The target is a DUF695 domain-containing protein.

Target sequence: METSAKHFRFVNTKTDNVIYYYSVDYASSSENLKETLNAIKAQVATSNGLDINTLYWEEVREEEKNN

Starting antibody Fv, with heavy chain (HC) and light chain (LC) each numbered sequentially: VH: EVQLVESGGGLVQPGGSLRLSCAASGFEVPRRFINWVRQAPGKGLEWVGEISPDEDEPTTHYAESVKGRFTISRDDSKNSLYLQMNSLKTEDTAVYYCARPGGEDYNPYGERVPTKPWGQGTTVTVSS VL: DIVMTQTPLSLSVTPGQPASISCKSSQSLVDNQGNSLLNWVLQKPGQSPQRLIYEASNRVSGVPDRFSGSGSGTDFTLKISRVEAEDVGVYYCMQILDPLTFGQGTKLEIK

In silico complex, binder last:
Amino acid sequence: METSAKHFRFVNTKTDNVIYYYSVDYASSSENLKETLNAIKAQVATSNGLDINTLYWEEVREEEKNN
Amino acid sequence: EVQLVESGGGLVQPGGSLRLSCAASGFEVPRRFINWVRQAPGKGLEWVGEISPDEDEPTTHYAESVKGRFTISRDDSKNSLYLQMNSLKTEDTAVYYCARPGGEDYNPYGERVPTKPWGQGTTVTVSS
Amino acid sequence: DIVMTQTPLSLSVTPGQPASISCKSSQSLVDNQGNSLLNWVLQKPGQSPQRLIYEASNRVSGVPDRFSGSGSGTDFTLKISRVEAEDVGVYYCMQILDPLTFGQGTKLEIK
Repeated sequence: METSAKHFRFVNTKTDNVIYYYSVDYASSSENLKETLNAIKAQVATSNGLDINTLYWEEVREEEKNN
Repeated sequence: EVQLVESGGGLVQPGGSLRLSCAASGFEVPRRFINWVRQAPGKGLEWVGEISPDEDEPTTHYAESVKGRFTISRDDSKNSLYLQMNSLKTEDTAVYYCARPGGEDYNPYGERVPTKPWGQGTTVTVSS
Repeated sequence: DIVMTQTPLSLSVTPGQPASISCKSSQSLVDNQGNSLLNWVLQKPGQSPQRLIYEASNRVSGVPDRFSGSGSGTDFTLKISRVEAEDVGVYYCMQILDPLTFGQGTKLEIK
């Protein structure tokens, strides 16, 4: 059984800069993952002196490969 | 490519109301800050307000000159945001732009993409 | 609010000659990541503003390399190495650290 990792970027939405990357294996429910991502967003905002509403997390997709 | 297109400008009398639209393409409006900026005839650029990224509970902030009269909202199903302008004054006469503050955006694969952070503008004239 | 002060407010330049525009902010524009959050925009006659430089020194894709930005903190400069007729318009610096504020603009004309 193949399980792929999911990759996320945390973007400063005023600058469009990515300031953190996070990857996770398919070990969690989607609700548990969202709670984790929101907790990371809060930590990243605090560490970078940013308002939490400035950050947005979004999934990054791997490039599709032919075979 | 990231783009913004404003519409809904026109001629209105003092005390009237008007709703401007900003249609986004190349990104989803809940994911980024979007601003309204205006330019009165022969004048410089003036910030009007902003809406924060958040799918559920975005926050808005306004310049003092428009606070209480203007409201920013959005319709995620149309990938658009709006500027509701009430109690209009002659000093609100301007070209209105929606704009993103940032640099070049990213596609889903992590690559920078062309980003036009300013729309073409829509003209509001408040006159008797 | 962060006040942005541009100098000069007007420039008249012979084609092919350099131009330089200064922008000063009332407080540092450096974020915790070390980036200076200042953009340069150009508004050509009859057009909407277009971004030239972001984060003080990064040219937007498609902007000619005769445009360069420099500076950090509170003092910033936009340079045009060889002014061309298509460069006419009003240049604004704008800060994005706090709610957006703009310099007064610098009108560039060809002599």

All structures and binding outcomes here are a model's predictions, and none comes from an experiment.

The first trial sets HC E104D with LC N32R against the starting design, our initial template, and predicted binding is about the same. In CDR-H3, either acidic residue only grazes target D16. In CDR-L1, the arginine rests against target N48 and G49 but lacks the asparagine's hydrogen bond to the N48 backbone. A new bond from HC Y106 to the target's D16 backbone may compensate. Neither mutation is kept.

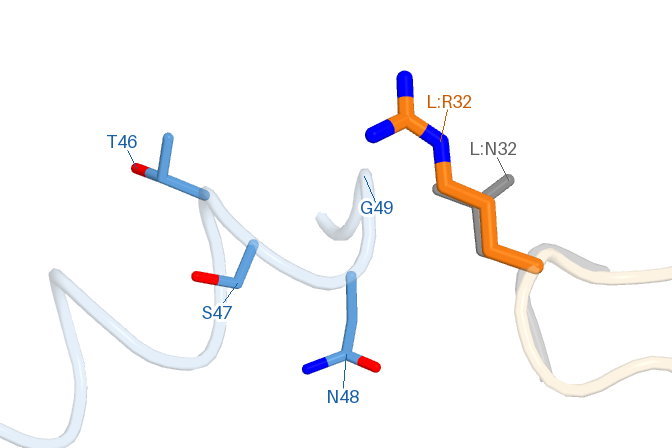
LC N32R beside target T46, S47, N48 and G49, with the old side chain gray, the new one orange and target residues blue. In every panel, a dashed line is a polar contact in that particular model; the text follows the consensus of the predictions, so the two can differ.

HC R112K, in CDR-H3, leaves predicted affinity essentially as it is. The arginine hydrogen-bonds to target N17, whereas the shorter lysine finds no lasting partner. That bond seems dispensable here, or offset by small adjustments elsewhere. The template stays.

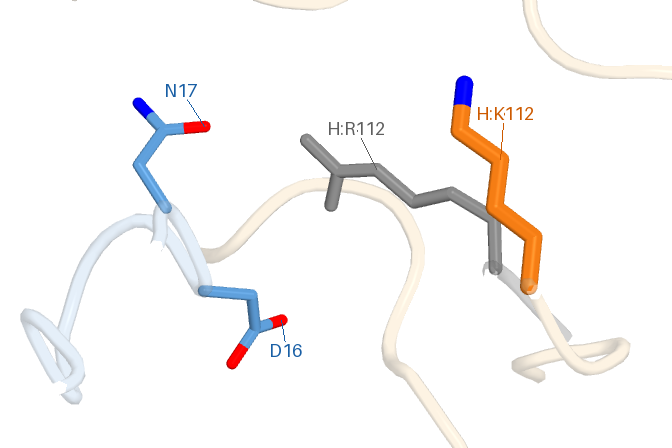
HC R112K with target D16 and N17.

The model suggests that HC R31Y with LC L97D hinders recognition of the target. In the template, HC R31 in CDR-H1 lies against target Y56 and forms a salt bridge with E58, while LC L97 in CDR-L3 brushes target K14. Losing the salt bridge could matter, but the variant cannot be placed reliably on the target, and neither mutation is tested alone.

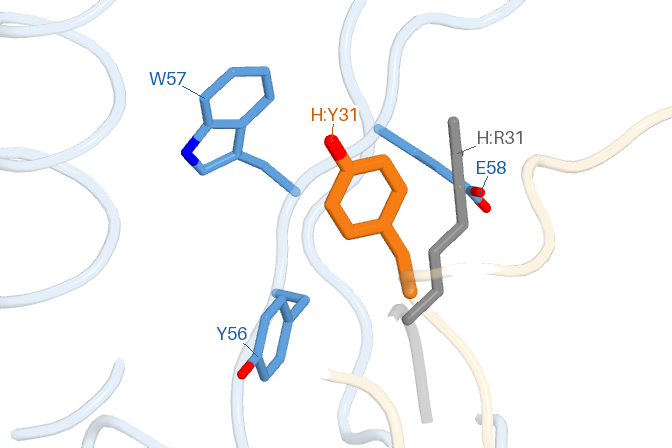
HC R31Y with target Y56, W57 and E58.

Given HC G102S, the model expects diminished binding. This CDR-H3 glycine makes a backbone-to-backbone hydrogen bond with target K14. Serine loses it, although it contacts target T15 and hydrogen-bonds to D16. The loop probably needs glycine's small size or flexibility to bring the backbones together.

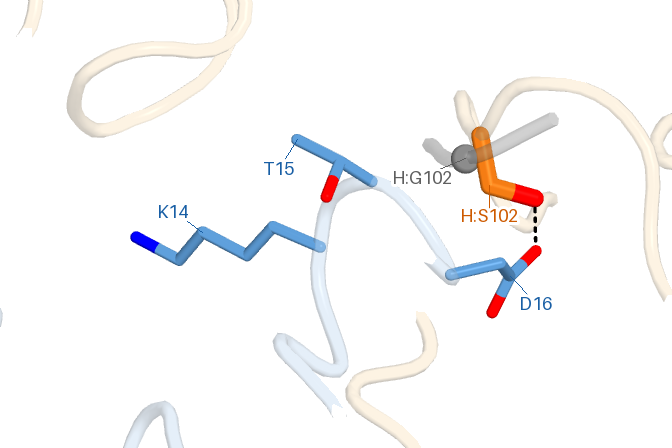
HC G102S with target K14, T15 and D16.

For HC E55D with HC G110A, we'd expect weaker binding than the template's. HC E55 in CDR-H2 hydrogen-bonds to target Y56, and HC G110 in CDR-H3 skims target R9 and V60. Aspartate may fall short, or alanine may strain the loop, but no dependable structure of this complex emerges to tell us.

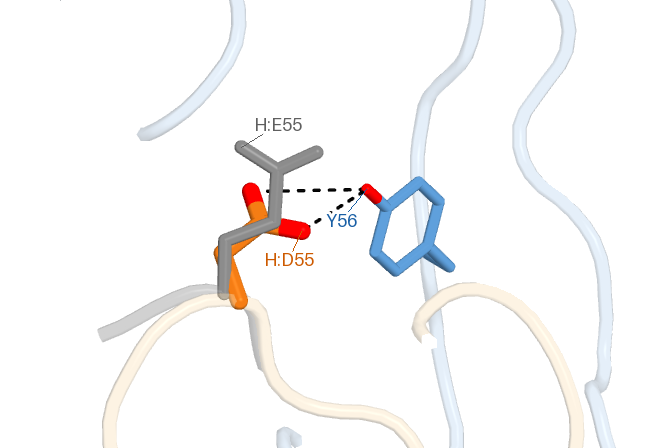
HC E55D with target Y56.

HC R32K with HC G103A likely makes the antibody a looser binder. HC R32 in CDR-H1 rests on target T13 and forms salt bridges with D16 and E58, which lysine's smaller charged group might struggle to span. HC G103 in CDR-H3 bonds through its backbone to target T15 and D16. The variant's placement is uncertain, and either change could be responsible.

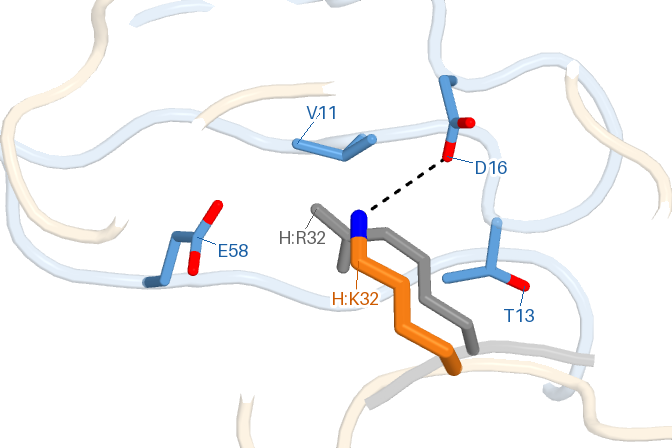
HC R32K with target V11, T13, D16 and E58.

When HC E104F with LC L97Y is compared with the template, its predicted binding is superior. Both original residues hardly reach the target. Now HC F104 lies against target D16 and makes a backbone hydrogen bond to it, while LC Y97 makes one to target K14. Removing a negative charge near D16 may help, though the credit belongs to the pair.

The antibody also shifts: HC R31 trades its salt bridge with target E58 for contact with W57, HC G26 bonds to target R61, and the bonds from HC E55 to target Y56 and HC G103 to target T15 disappear. This variant becomes the template.

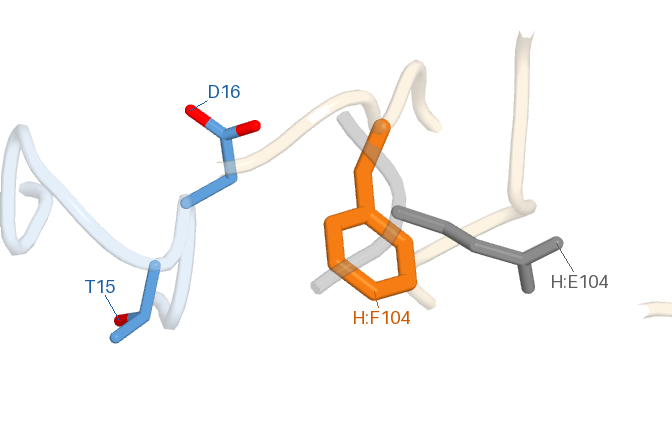
HC E104F with target T15 and D16.

HC R31K improves predicted affinity. Like arginine, lysine sits against target Y56 and W57 and hydrogen-bonds to the W57 backbone, so its own contacts do not explain the gain. The slimmer side chain may let CDR-H2 settle closer, since HC P53 now meets target Y56 and HC E55 makes a backbone hydrogen bond to it. The mutation joins the template.

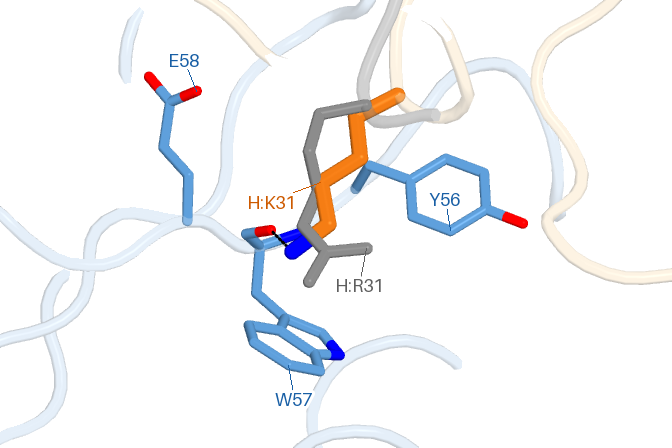
HC R31K with target Y56, W57 and E58.

According to the model, HC P30W with LC E55R severely hinders recognition. Both positions go from marginal to closer contact: the CDR-H1 tryptophan leans on target Y56, and the CDR-L2 arginine bonds to target N17 and the T15 backbone. However, HC K31 and HC E55 lose their bonds to target W57 and Y56, and HC F33 leaves target T13. Accommodating the larger residues may disturb the established fit.

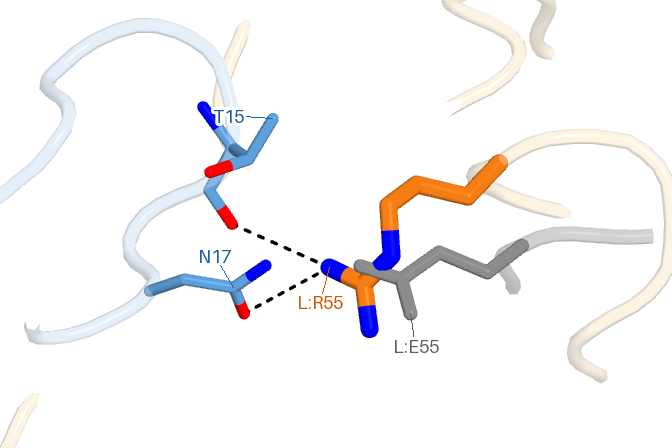
LC E55R with target T15 and N17.

With HC P101A, binding is expected to diminish. The CDR-H3 proline presses against target K14, which alanine scarcely reaches, and the bond between HC E55 and target Y56 also goes. The ring probably supplies both a packing surface and a stiffer loop.

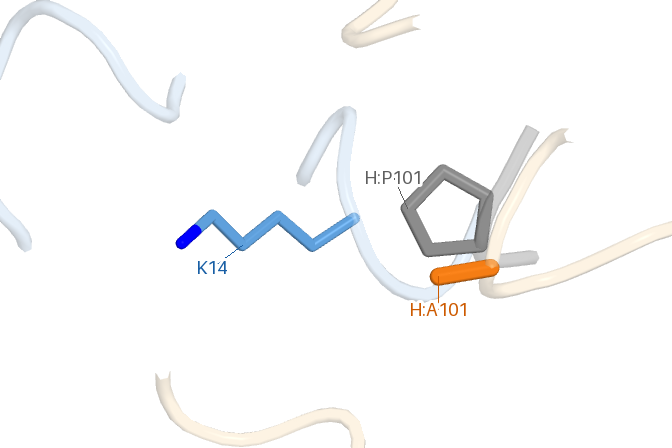
HC P101A with target K14.

For HC R112P, we'd expect binding far weaker than the template's. The arginine now lies along target D16 and N17, bonding to N17 and the T15 backbone, and proline keeps no stable contact. Since lysine lost contact without penalty in the earlier template, the damage may reflect the arginine's expanded role, proline's constraint on the CDR-H3 backbone, or both.

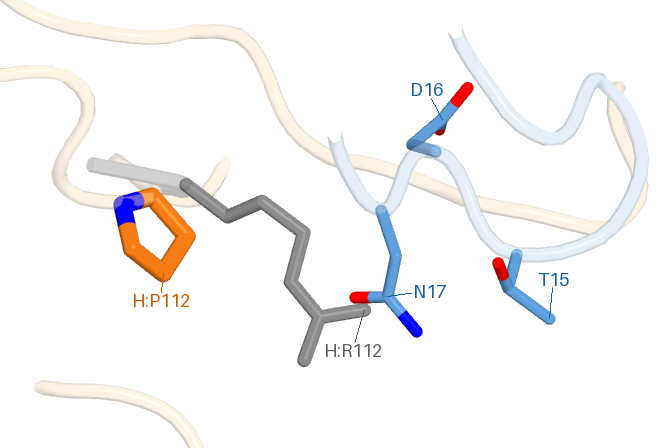
HC R112P with target T15, D16 and N17.

HC D54T with LC Y97F likely makes the binder neither tighter nor looser. HC position 54, in CDR-H2, stays at the fringe near target Y56. LC F97 preserves the backbone hydrogen bond to target K14, suggesting that the tyrosine hydroxyl is unnecessary. The template is unchanged.

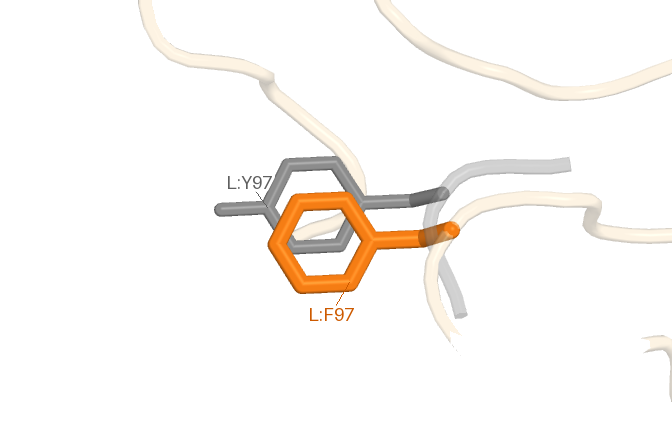
The old and new side chains of LC Y97F.

Set against the template, HC F33M with LC N32G is computed to have inferior binding. HC F33 in CDR-H1 covers target T13 and K14, but methionine retains only K14, and HC D105 loses a salt bridge with target R61. LC position 32 remains marginal beside target N48, G49 and L50. The missing ring is thus the likelier cause, though this trial does not isolate it.

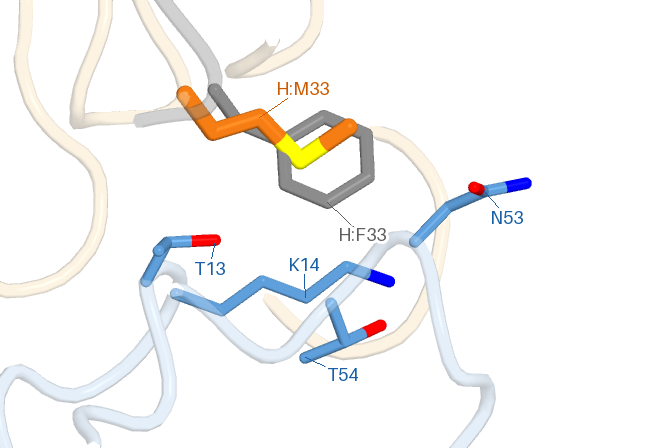
HC F33M with target T13, K14, N53 and T54.

HC P101Q with HC G102K greatly weakens predicted affinity. In the template, these neighbors hold target K14 through packing and a backbone hydrogen bond. The model finds no trustworthy arrangement for the variant, but the result agrees with the earlier single mutations: this stretch seems to depend on the shape that proline and glycine provide.

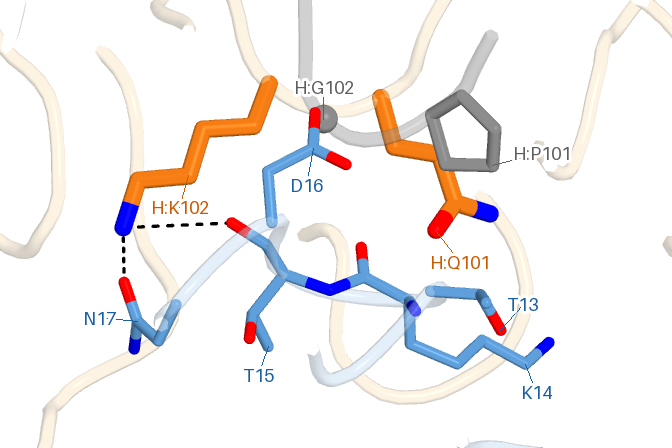
HC P101Q and HC G102K with target T13, K14, T15, D16 and N17.

The model suggests that HC F33L impairs recognition. Like methionine, leucine keeps target K14 and loses T13, and the bonds from HC K31 and HC E55 to target W57 and Y56 vanish too. As this mutation comes alone, it argues more directly that hydrophobicity is not enough and the broad, flat ring matters.

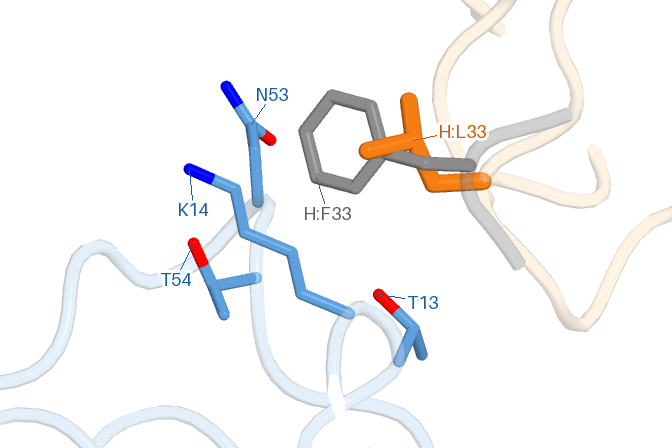
HC F33L with target T13, K14, N53 and T54.

Given HC Y106W, the model expects reduced binding. The CDR-H3 tyrosine nestles against target R9, D16 and V18 and hydrogen-bonds to the D16 backbone. Tryptophan adds target V11 but forfeits that bond, while contacts with target T13 and Y56 are lost elsewhere. The larger ring may unsettle more than it adds.

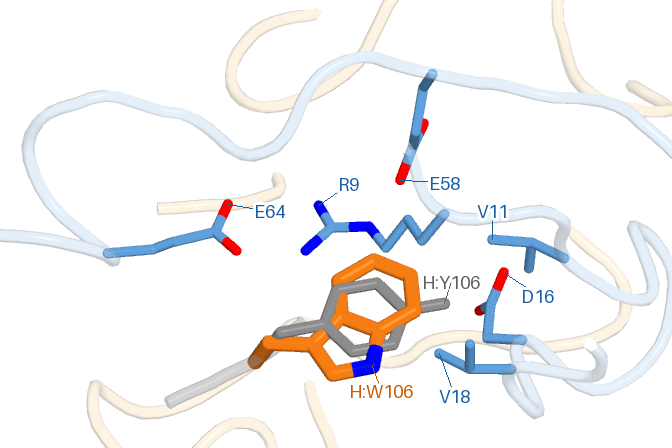
HC Y106W with target R9, V11, D16, V18, E58 and E64.

For HC D54L with LC D98F, we'd expect binding to be weaker than the template's. The leucine gains contact with target N53, but the CDR-L3 phenylalanine cannot replace the aspartate's salt bridge with target K14. HC E55 also loses its bond to target Y56. These polar losses plausibly outweigh the new packing.

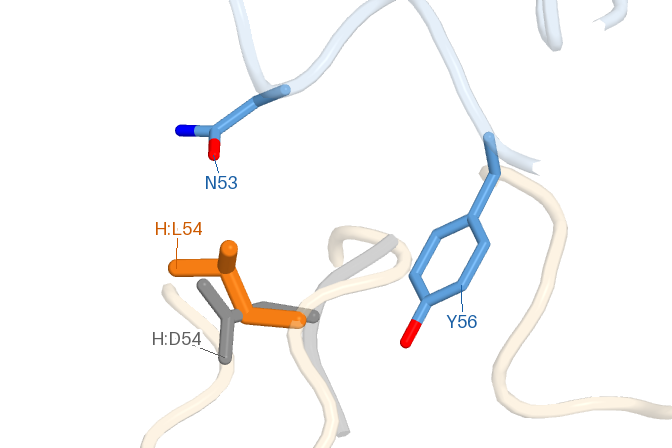
HC D54L with target N53 and Y56.

HC P30Y with HC S52T likely makes a tighter binder than the template. Tyrosine settles against target Y56, which proline only grazed, while threonine in CDR-H2, like serine, hardly meets target N53. Aromatic packing is a reasonable explanation, but neither mutation is tested alone, and tryptophan also reached Y56 in a pair that fared badly. Both mutations are kept.

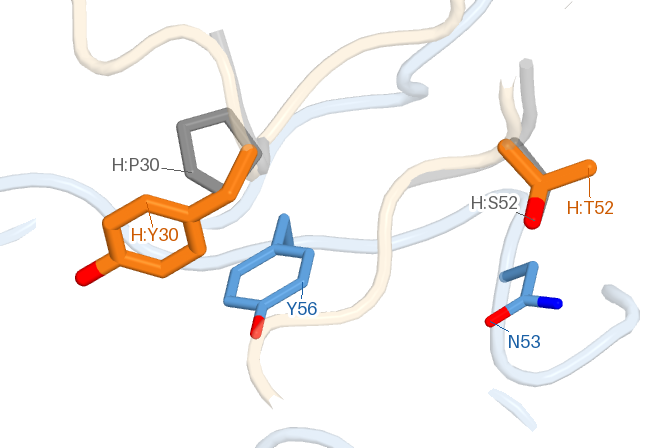
HC P30Y and HC S52T with target N53 and Y56.

The best design overall carries HC P30Y, R31K, S52T and E104F together with LC L97Y. It is predicted to bind far better than the starting antibody, with a confidently modelled interface.

Final sequence: VH: EVQLVESGGGLVQPGGSLRLSCAASGFEVYKRFINWVRQAPGKGLEWVGEITPDEDEPTTHYAESVKGRFTISRDDSKNSLYLQMNSLKTEDTAVYYCARPGGFDYNPYGERVPTKPWGQGTTVTVSS VL: DIVMTQTPLSLSVTPGQPASISCKSSQSLVDNQGNSLLNWVLQKPGQSPQRLIYEASNRVSGVPDRFSGSGSGTDFTLKISRVEAEDVGVYYCMQIYDPLTFGQGTKLEIK

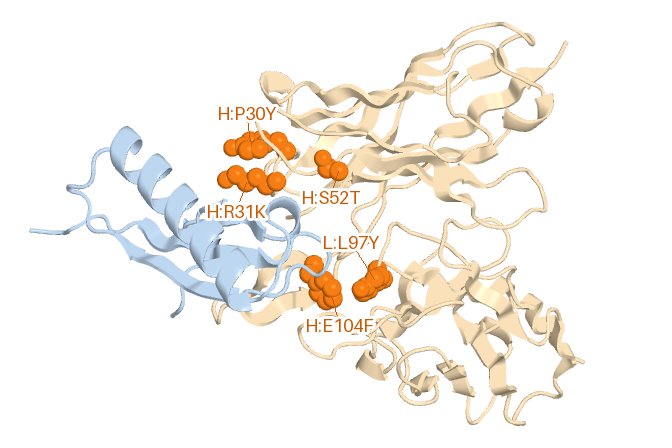
The final complex, with the target pale blue, the antibody pale orange and side chains that differ from the start as orange spheres.

The predictions favor a binder that closely follows the target's loop from T13 to N17. Around target K14, they favor proline at HC 101, glycine at HC 102 for backbone pairing, phenylalanine at HC 33 and probably an acidic residue at LC 98. Tyrosine or phenylalanine appears to serve at LC 97. Around target D16, the preferred design has salt bridges from HC R32 and HC R100, a backbone bond from HC G103, and packing from HC F104, HC Y106 and HC R112. A second patch, target Y56 and W57, suits lysine at HC 31 and tyrosine at HC 30, the latter tested only alongside HC T52.

The predictions discourage replacing the proline and glycines at HC 101 to 103, putting proline at HC 112, exchanging the ring at HC 33 for an aliphatic chain, or enlarging HC Y106 to tryptophan. Across these trials, a new contact often fails to pay for disturbing the hydrogen bonds and packing already in place.